An antibody Fv against a CO dehydrogenase flavoprotein domain

The target was an actinomycete protein containing a CO dehydrogenase flavoprotein C-terminal domain, and the sequence used may be only one domain of it.

Target: MRDRQSYQFALASAAVALDIVAGTIRGARVAVGGVATVPWRLPAVERELQGRPIDAGLFRRAGELSVAGAQPLRENGFKVELLQRTVERQLATVAAMP

Starting Fv: VH: QVQLVQSGAEVKKPGESVKVSCKASGYTFTMYYIHWVRQAPGQGLEWMGWIDPEDGDTQYNEKFKGRVTITADKSTSTAYMELSSLRSEDTAVYYCARGLNVLDYWGQGTTVTVSS VL: DIQMTQSPSSLSASVGDRVTITCKASQNINRDLAWYQQKPGKAPKLLISSASHLQSGVPSRFSGSGSGTDFTLTISSLQPEDFATYFCQQYLSDPLTFGQGTKVEIK

Backbone model:
Amino acid sequence: MRDRQSYQFALASAAVALDIVAGTIRGARVAVGGVATVPWRLPAVERELQGRPIDAGLFRRAGELSVAGAQPLRENGFKVELLQRTVERQLATVAAMP
Amino acid sequence: QVQLVQSGAEVKKPGESVKVSCKASGYTFTMYYIHWVRQAPGQGLEWMGWIDPEDGDTQYNEKFKGRVTITADKSTSTAYMELSSLRSEDTAVYYCARGLNVLDYWGQGTTVTVSS
Amino acid sequence: DIQMTQSPSSLSASVGDRVTITCKASQNINRDLAWYQQKPGKAPKLLISSASHLQSGVPSRFSGSGSGTDFTLTISSLQPEDFATYFCQQYLSDPLTFGQGTKVEIK
Repeated sequence: MRDRQSYQFALASAAVALDIVAGTIRGARVAVGGVATVPWRLPAVERELQGRPIDAGLFRRAGELSVAGAQPLRENGFKVELLQRTVERQLATVAAMP
Repeated sequence: QVQLVQSGAEVKKPGESVKVSCKASGYTFTMYYIHWVRQAPGQGLEWMGWIDPEDGDTQYNEKFKGRVTITADKSTSTAYMELSSLRSEDTAVYYCARGLNVLDYWGQGTTVTVSS
Repeated sequence: DIQMTQSPSSLSASVGDRVTITCKASQNINRDLAWYQQKPGKAPKLLISSASHLQSGVPSRFSGSGSGTDFTLTISSLQPEDFATYFCQQYLSDPLTFGQGTKVEIK
């Protein structure tokens, strides 16, 4: 059941899928929501992840990259920081899943 | 297991077009781009372009000056590369490969021979 | 476009030899470099990504090193199945570009 108040908070979310084999990221799909009507795919982030080992530093850089490709005219500083942290956190979460 | 299976060899004349298929299996088709890379006899590897099957976005090597078209059909997990206005210099083995930047699985290759 | 130059173009070696192949980028590509092996009549096979990250199922005698513009593939003890052509590939930016290849032949 959707909570109507969740839409009013302008929540930042990240949809992440990782294909990991033996500690190597083989493929990635990364999109963000809560900043626009439709999810924004982040192809630059997806391509940065491929072929690299799982690493917290990599995920931090991916978070940084995610906001470099965003539409800056549509954001304020708090949303940009929230988005960057959300991407970094979700990547780490998905990478830790069995 | 990941597999990319390409269509069979083609013999063409200059000025004709060729369309090579690449059927993917063993993974989520929309998770990766499909790249096309060719190799002339005794030569190195030459990147032609990619398609993102998720949204149909493409990128092409400018060398081909609009002669190459890459498409994908999500319902059949198949990518296609069409090369038009063929020249004898287009004689090569054409590979499809899965990846975003790094090409971790390759098709078996499709030989295209362009002769008069 | 980023140009990739391999050295040597070919080499002859015996089983058990240590083989070193170099790859030079025309500009800094960080560590965005992959190595492929290709046997005659076959598609290339990915060996290494991220300059030094060995792919699953690739024998540990293969290793990669380097960053920036200068990269090396090393085979510590050459085996009969390693006679092939090796390609480097940069993936910092499109167009993706390959070195011209290094053919490793039986001495």

The target's site ran from strands carrying Asp19, Thr24, Arg26 and Arg29, past Arg41, to helical Glu46 and Arg47 and the loop from Gln50 to Pro53. Antibody residues are labelled heavy or light and numbered sequentially along each chain; unlabelled residues belong to the target. Every structure and binding outcome here was predicted by computation, and none was measured. Each mutant was made from the running best and compared with it.

1. Heavy Gly99Ile + heavy Asn101Ser + light Ser50Thr. Heavy Asn101 hydrogen-bonded to Arg47 and Gln50, while the other two residues grazed the Gln50–Arg52 loop. Computed binding went down sharply, and no reliable pose emerged. Branched side chains at the two grazing positions may have crowded the loop.

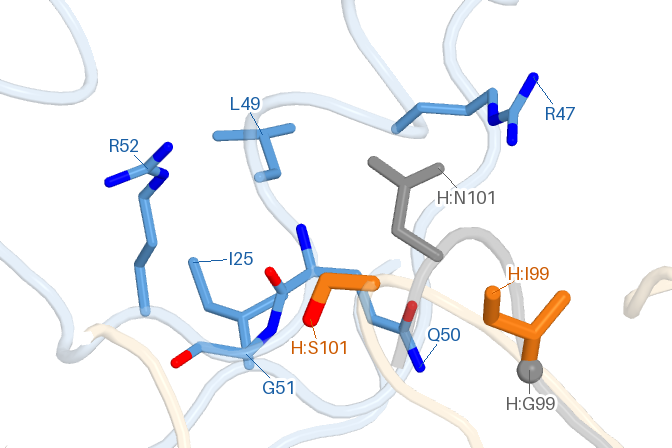
Heavy Asn101Ser and Gly99Ile near Arg47 and Gln50, with old side chains gray, new ones orange and target residues blue. Each close-up shows one of several predicted models, with close polar atoms joined by dashes; only those that persist from model to model count as bonds in the text.

2. Heavy Tyr32Val + heavy Tyr33Phe. Heavy Tyr32 hydrogen-bonded to Asp19 and the Gly27 backbone and lay against Arg26; heavy Tyr33 rested on Arg47. Computed binding went far down, leaving the pose uncertain. Valine can neither reach as far as tyrosine nor donate a side-chain hydrogen bond, so losing Asp19 was a plausible cause.

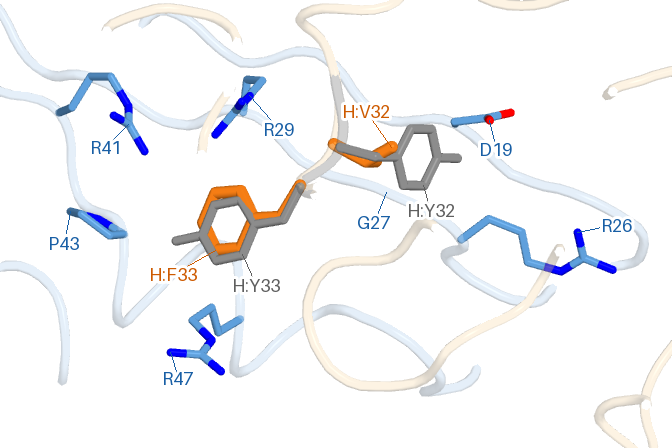
Heavy Tyr32Val and Tyr33Phe with Asp19, Arg26 and Arg47.

3. Heavy Trp50Gln + heavy Asn101Trp + light Asp32Gln. Heavy Trp50 brushed Arg47, heavy Asn101 bonded to Arg47 and Gln50, and light Asp32 formed a salt bridge with Arg52, though near the like-charged Glu48. The result was a steep drop in computed binding, with no dependable pose. Either the bulky new indole or the lost charge pair could have contributed.

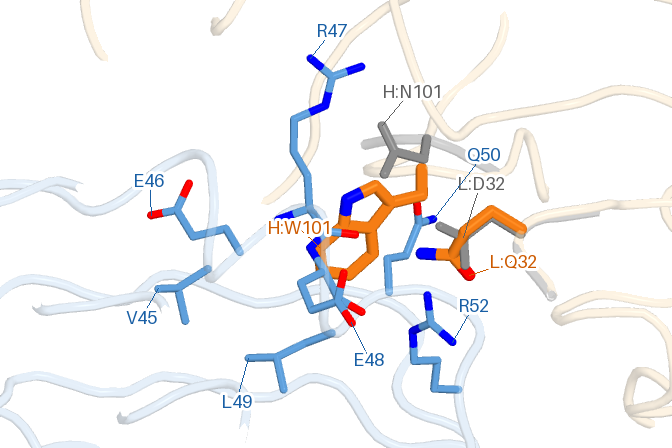
Heavy Asn101Trp and light Asp32Gln near Arg47, Glu48 and Arg52.

4. Heavy Asn101Gly + light Ser49Gly. These mutations removed side chains that hydrogen-bonded to Arg47 and the Gly51 backbone, respectively. Computed binding stayed about level, and the running best was retained. Heavy Gly101 kept the backbone bond to Gln50, while light Gly49 made no steady contact. Heavy Asp104 lost its salt bridge to Arg26, but heavy Tyr33 shifted from Arg47 to bond with Arg41, and heavy Leu100 gained packing on Gly27 and Ala28, perhaps compensating.

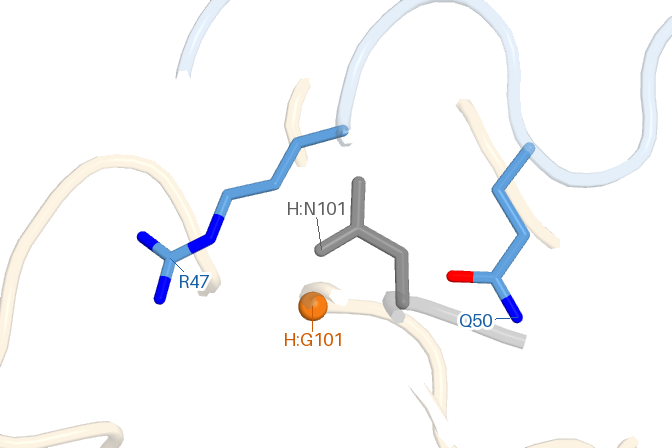
Heavy Asn101Gly beside Arg47 and Gln50.

5. Heavy Tyr33Leu + light Leu96Trp. The tyrosine lay against Arg47, which the leucine only skimmed. Computed binding went down heavily, and the Fv could not be placed with confidence. Arg47 may have lost a useful flat surface on one side or been crowded on the other.

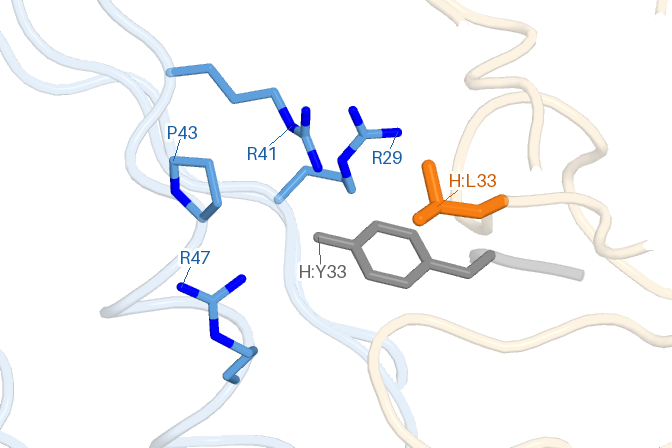
Heavy Tyr33Leu with Arg29, Arg41 and Arg47.

6. Heavy Tyr32Thr + heavy Trp50Gln + light Tyr91Ile. Heavy Tyr32 engaged Asp19, Arg26 and Gly27, heavy Trp50 grazed Arg47, and light Tyr91 had no lasting contact. Down went computed binding, by a wide margin and without a credible pose. Threonine has a hydroxyl but was probably too short to reach Asp19.

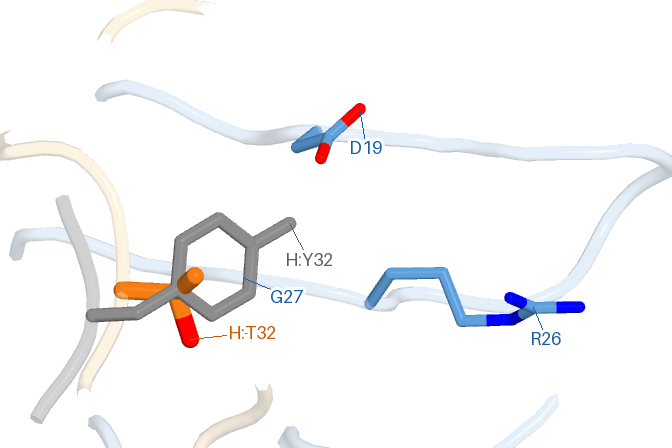
Heavy Tyr32Thr facing Asp19, Arg26 and Gly27.

7. Heavy His35Gln + light Tyr91Met. Neither original residue touched the target steadily. Computed binding went up, and this mutant became the running best. Light Met91 packed against Gly51, where a flexible side chain may fit closely against exposed backbone. Heavy Gln35 made no steady contact, so any effect of it was presumably indirect. Heavy Tyr33 and Asn101 gained contacts with Gln50, and heavy Glu54 with Arg29, while heavy Tyr32 and Leu100 lost hydrogen bonds to Gly27 and Arg47, respectively.

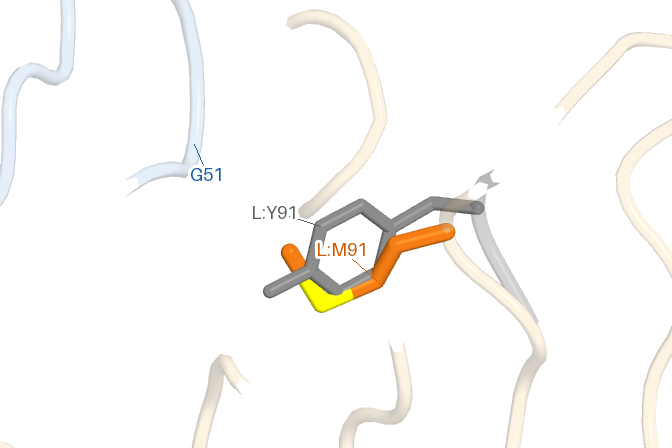
Light Tyr91Met beside Gly51.

8. Heavy Val102Trp + heavy Asp104Glu. The valine sat against Gly51, and the aspartate paired with Arg26. Computed binding went down steeply, with no trustworthy pose. Charge was preserved but both side chains grew, suggesting limited room.

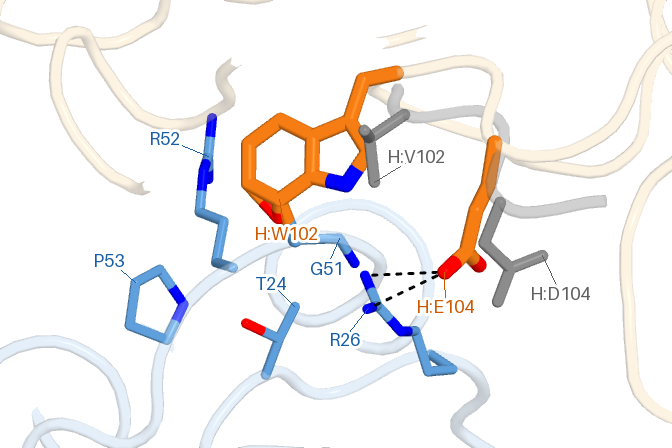
Heavy Val102Trp and Asp104Glu near Arg26, Gly51 and Pro53.

9. Heavy Thr28Lys + heavy Tyr32Trp. The threonine had no steady partner; the tyrosine bonded to Asp19 and covered Arg26 and Gly27. A large fall in computed binding followed, and the pose was unresolved. Tryptophan may have misplaced the hydrogen-bond donor, and lysine added positive charge near an arginine-rich surface.

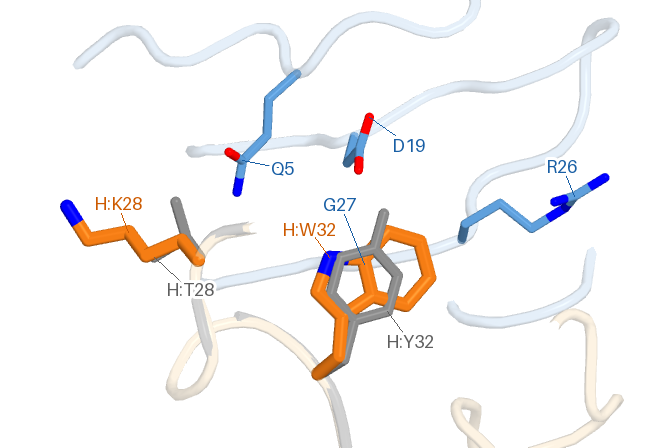
Heavy Tyr32Trp and Thr28Lys with Gln5, Asp19 and Arg26.

10. Heavy Tyr32Glu + heavy Asp55His. These replaced the donor to Asp19 and a salt-bridge partner of Arg41. Computed binding went far down, and no convincing complex formed. Glutamate would be expected to repel Asp19, although the histidine's share could not be separated.

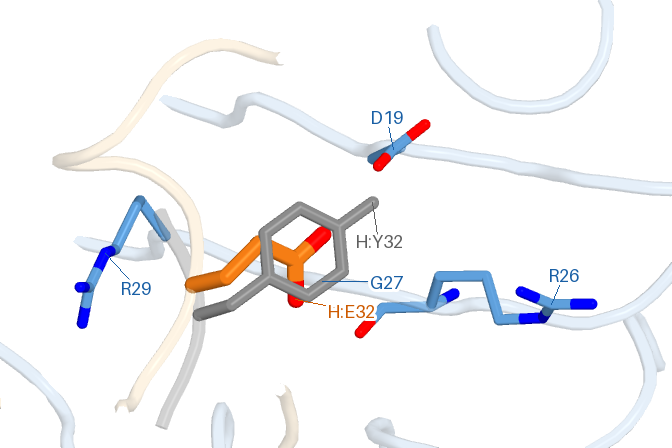
Heavy Tyr32Glu near Asp19, Arg26 and Arg29.

11. Heavy Tyr33Asp + light His53Arg. The tyrosine packed against Arg47 and Gln50, and the histidine hydrogen-bonded to Thr24 and the Ala22 backbone. The mutant's computed binding went down sharply, its pose in doubt. Aspartate complemented Arg47 in charge but lacked a ring's packing surface, and arginine may have been too long for the histidine's place.

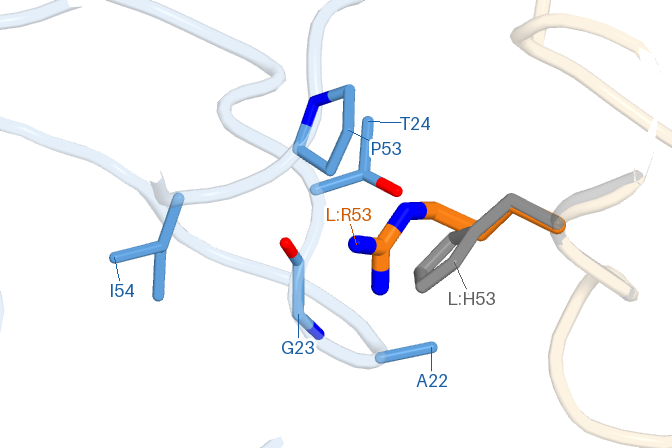
Light His53Arg beside Ala22, Thr24 and Pro53.

12. Heavy Met31Asp + heavy Asn101Phe. The methionine lay across Ala17, Leu18, Ala28 and Arg29; the asparagine bonded to the backbone of Arg47 and Gln50. Computed binding went down a long way, without a reliable pose. Phenylalanine may have been too large, as suspected of tryptophan there, or the new aspartate too near Asp19.

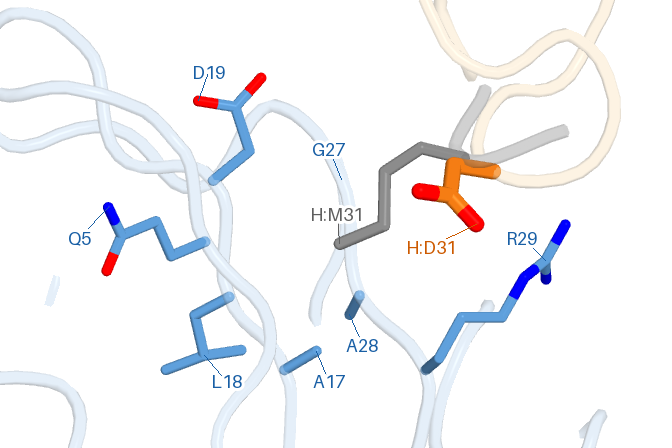
Heavy Met31Asp among Ala17, Leu18, Asp19 and Arg29.

13. Heavy Asp104Ser + light His53Tyr. The aspartate paired with Arg26, and the histidine bonded to Ala22 and Thr24. There was a large drop in computed binding and no secure placement. Mutant 4 had lost the Arg26 salt bridge without net cost, so a poor fit of the larger ring deserved suspicion too.

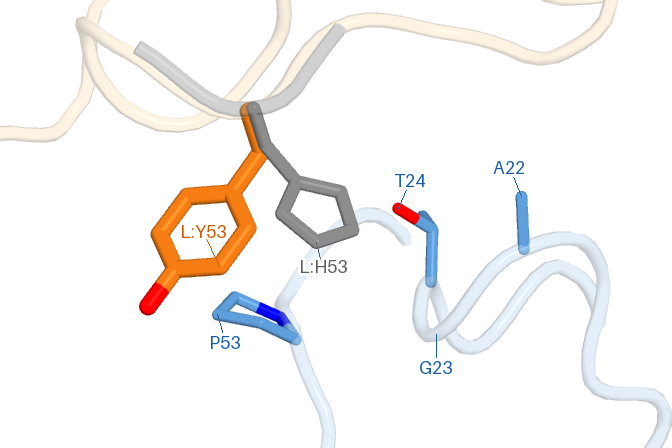
Light His53Tyr near Ala22, Thr24 and Pro53.

14. Heavy Met31Asn + heavy Tyr33Trp + heavy Glu54Asp. The methionine touched Ala17, Leu18, Ala28 and Arg29, the tyrosine Arg47 and Gln50, and the glutamate Arg29. Computed binding went up, and all three mutations were carried forward. Heavy Trp33 spread across Glu46, Arg47 and Gln50, heavy Asp54 formed a salt bridge with Arg41, and heavy residues 100–102 gained backbone bonds to Gln50. These gains apparently outweighed the packing given up by heavy Asn31, which only brushed Ala28 and Arg29.

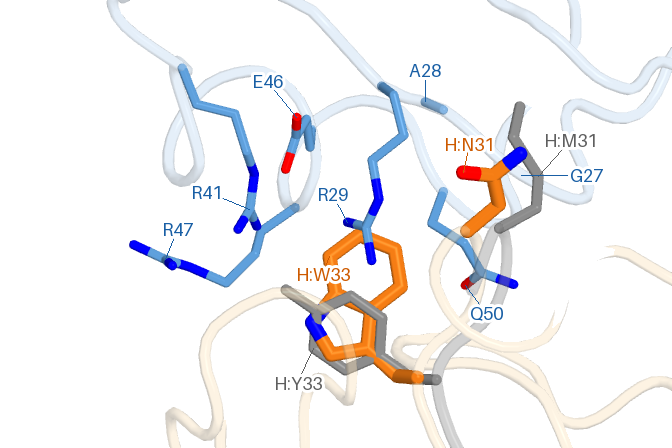
Heavy Met31Asn and Tyr33Trp with Arg29, Glu46, Arg47 and Gln50.

15. Heavy Asp55Asn + light Leu54Ile. The aspartate formed a salt bridge with Arg41, and the leucine grazed Ala22. Computed binding went up, making this the running best. Both new residues touched those partners only lightly, but Arg29 gained a hydrogen bond from heavy Asn31 and a salt bridge from heavy Asp54. Heavy Trp33 kept only its Arg47 contact. With heavy Asp52 and Asp54 already serving Arg41, removing a third carboxylate may have eased repulsion within the loop.

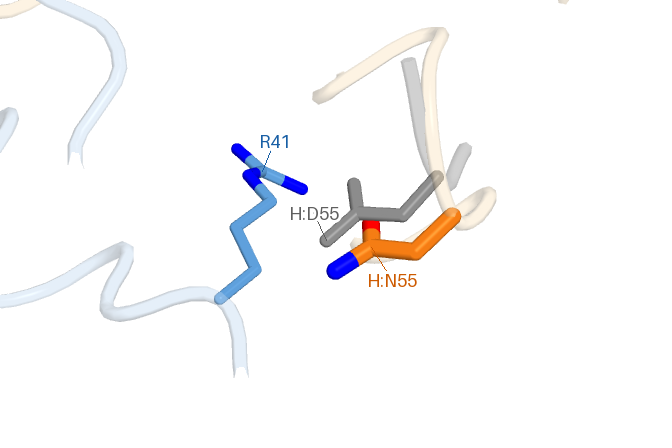
Heavy Asp55Asn beside Arg41.

16. Heavy Tyr32Phe + light Asp32Ser. These removed the hydroxyl bonded to Asp19 and the carboxylate paired with Arg52. Computed binding went down severely, and no pose was dependable. Keeping the ring did not suffice, though either polar loss could have been responsible.

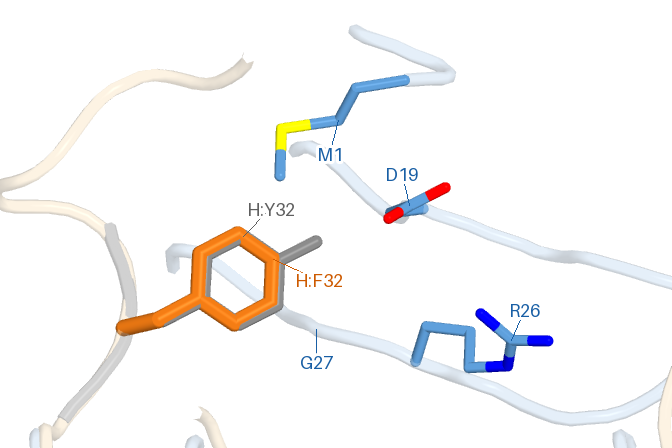
Heavy Tyr32Phe with Asp19, Arg26 and Gly27.

17. Heavy Tyr32His + heavy Trp33Tyr + heavy Asn101Ser. The tyrosine bonded to Asp19, the tryptophan lay on Arg47, and the asparagine bonded to Arg47 and Gln50. Computed binding went down, and the running best stood. Heavy His32 preserved the Asp19 bond, heavy Ser101 still bonded to Arg47 and Gln50, and heavy Tyr33 bonded to Arg41 and Glu46 instead of covering Arg47. Heavy Asn31 and Asp54 let go of Arg29, which heavy Asp52 picked up. The lost packing and rearrangement may explain the decline.

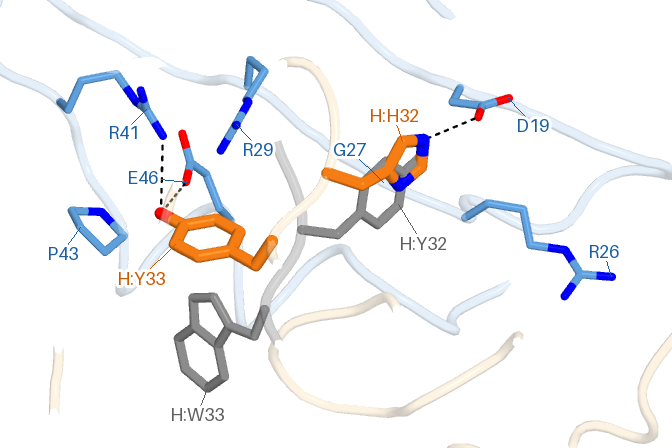
Heavy Tyr32His and Trp33Tyr with Asp19, Arg26, Arg41 and Glu46.

Mutant 15 was the best overall, combining the mutations of mutants 7, 14 and 15. Its computed binding was far above the start, although its predicted interface was only moderately confident.

Final Fv: VH: QVQLVQSGAEVKKPGESVKVSCKASGYTFTNYWIQWVRQAPGQGLEWMGWIDPDNGDTQYNEKFKGRVTITADKSTSTAYMELSSLRSEDTAVYYCARGLNVLDYWGQGTTVTVSS VL: DIQMTQSPSSLSASVGDRVTITCKASQNINRDLAWYQQKPGKAPKLLISSASHIQSGVPSRFSGSGSGTDFTLTISSLQPEDFATYFCQQMLSDPLTFGQGTKVEIK

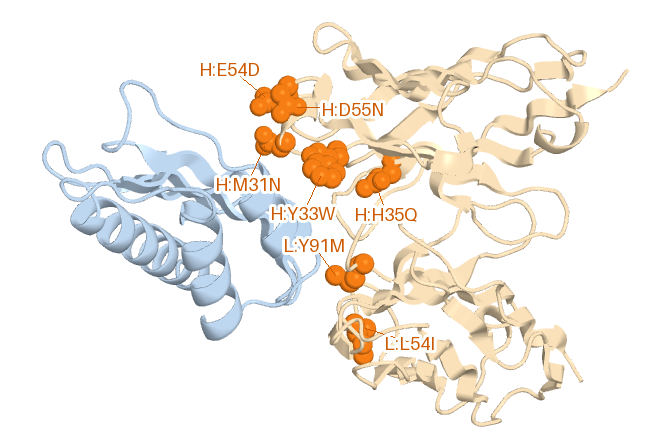
The final complex, target pale blue and Fv pale orange, with side chains that differ from the start as orange spheres.

Because mutations always came in groups, individual preferences remained inferences. The predictions favored carboxylates facing the arginines: heavy Asp52 and Asp54 at Arg41 and Arg29, heavy Asp104 at Arg26, light Asp32 at Arg52 and light Asp94 at Arg47. Neutral asparagine suited heavy 31 and 55. They also favored tyrosine at heavy 32 donating to Asp19, tryptophan at heavy 33 against Arg47, methionine at light 91 against Gly51, and heavy residues 100–102 gripping Gln50 through their backbone.

The changes to avoid, by the same predictions, were replacing heavy Tyr32 (only histidine kept a credible pose), putting a non-aromatic residue at heavy 33, neutralizing light Asp32, and adding bulk at heavy 99, 101 or 102 or at light 53.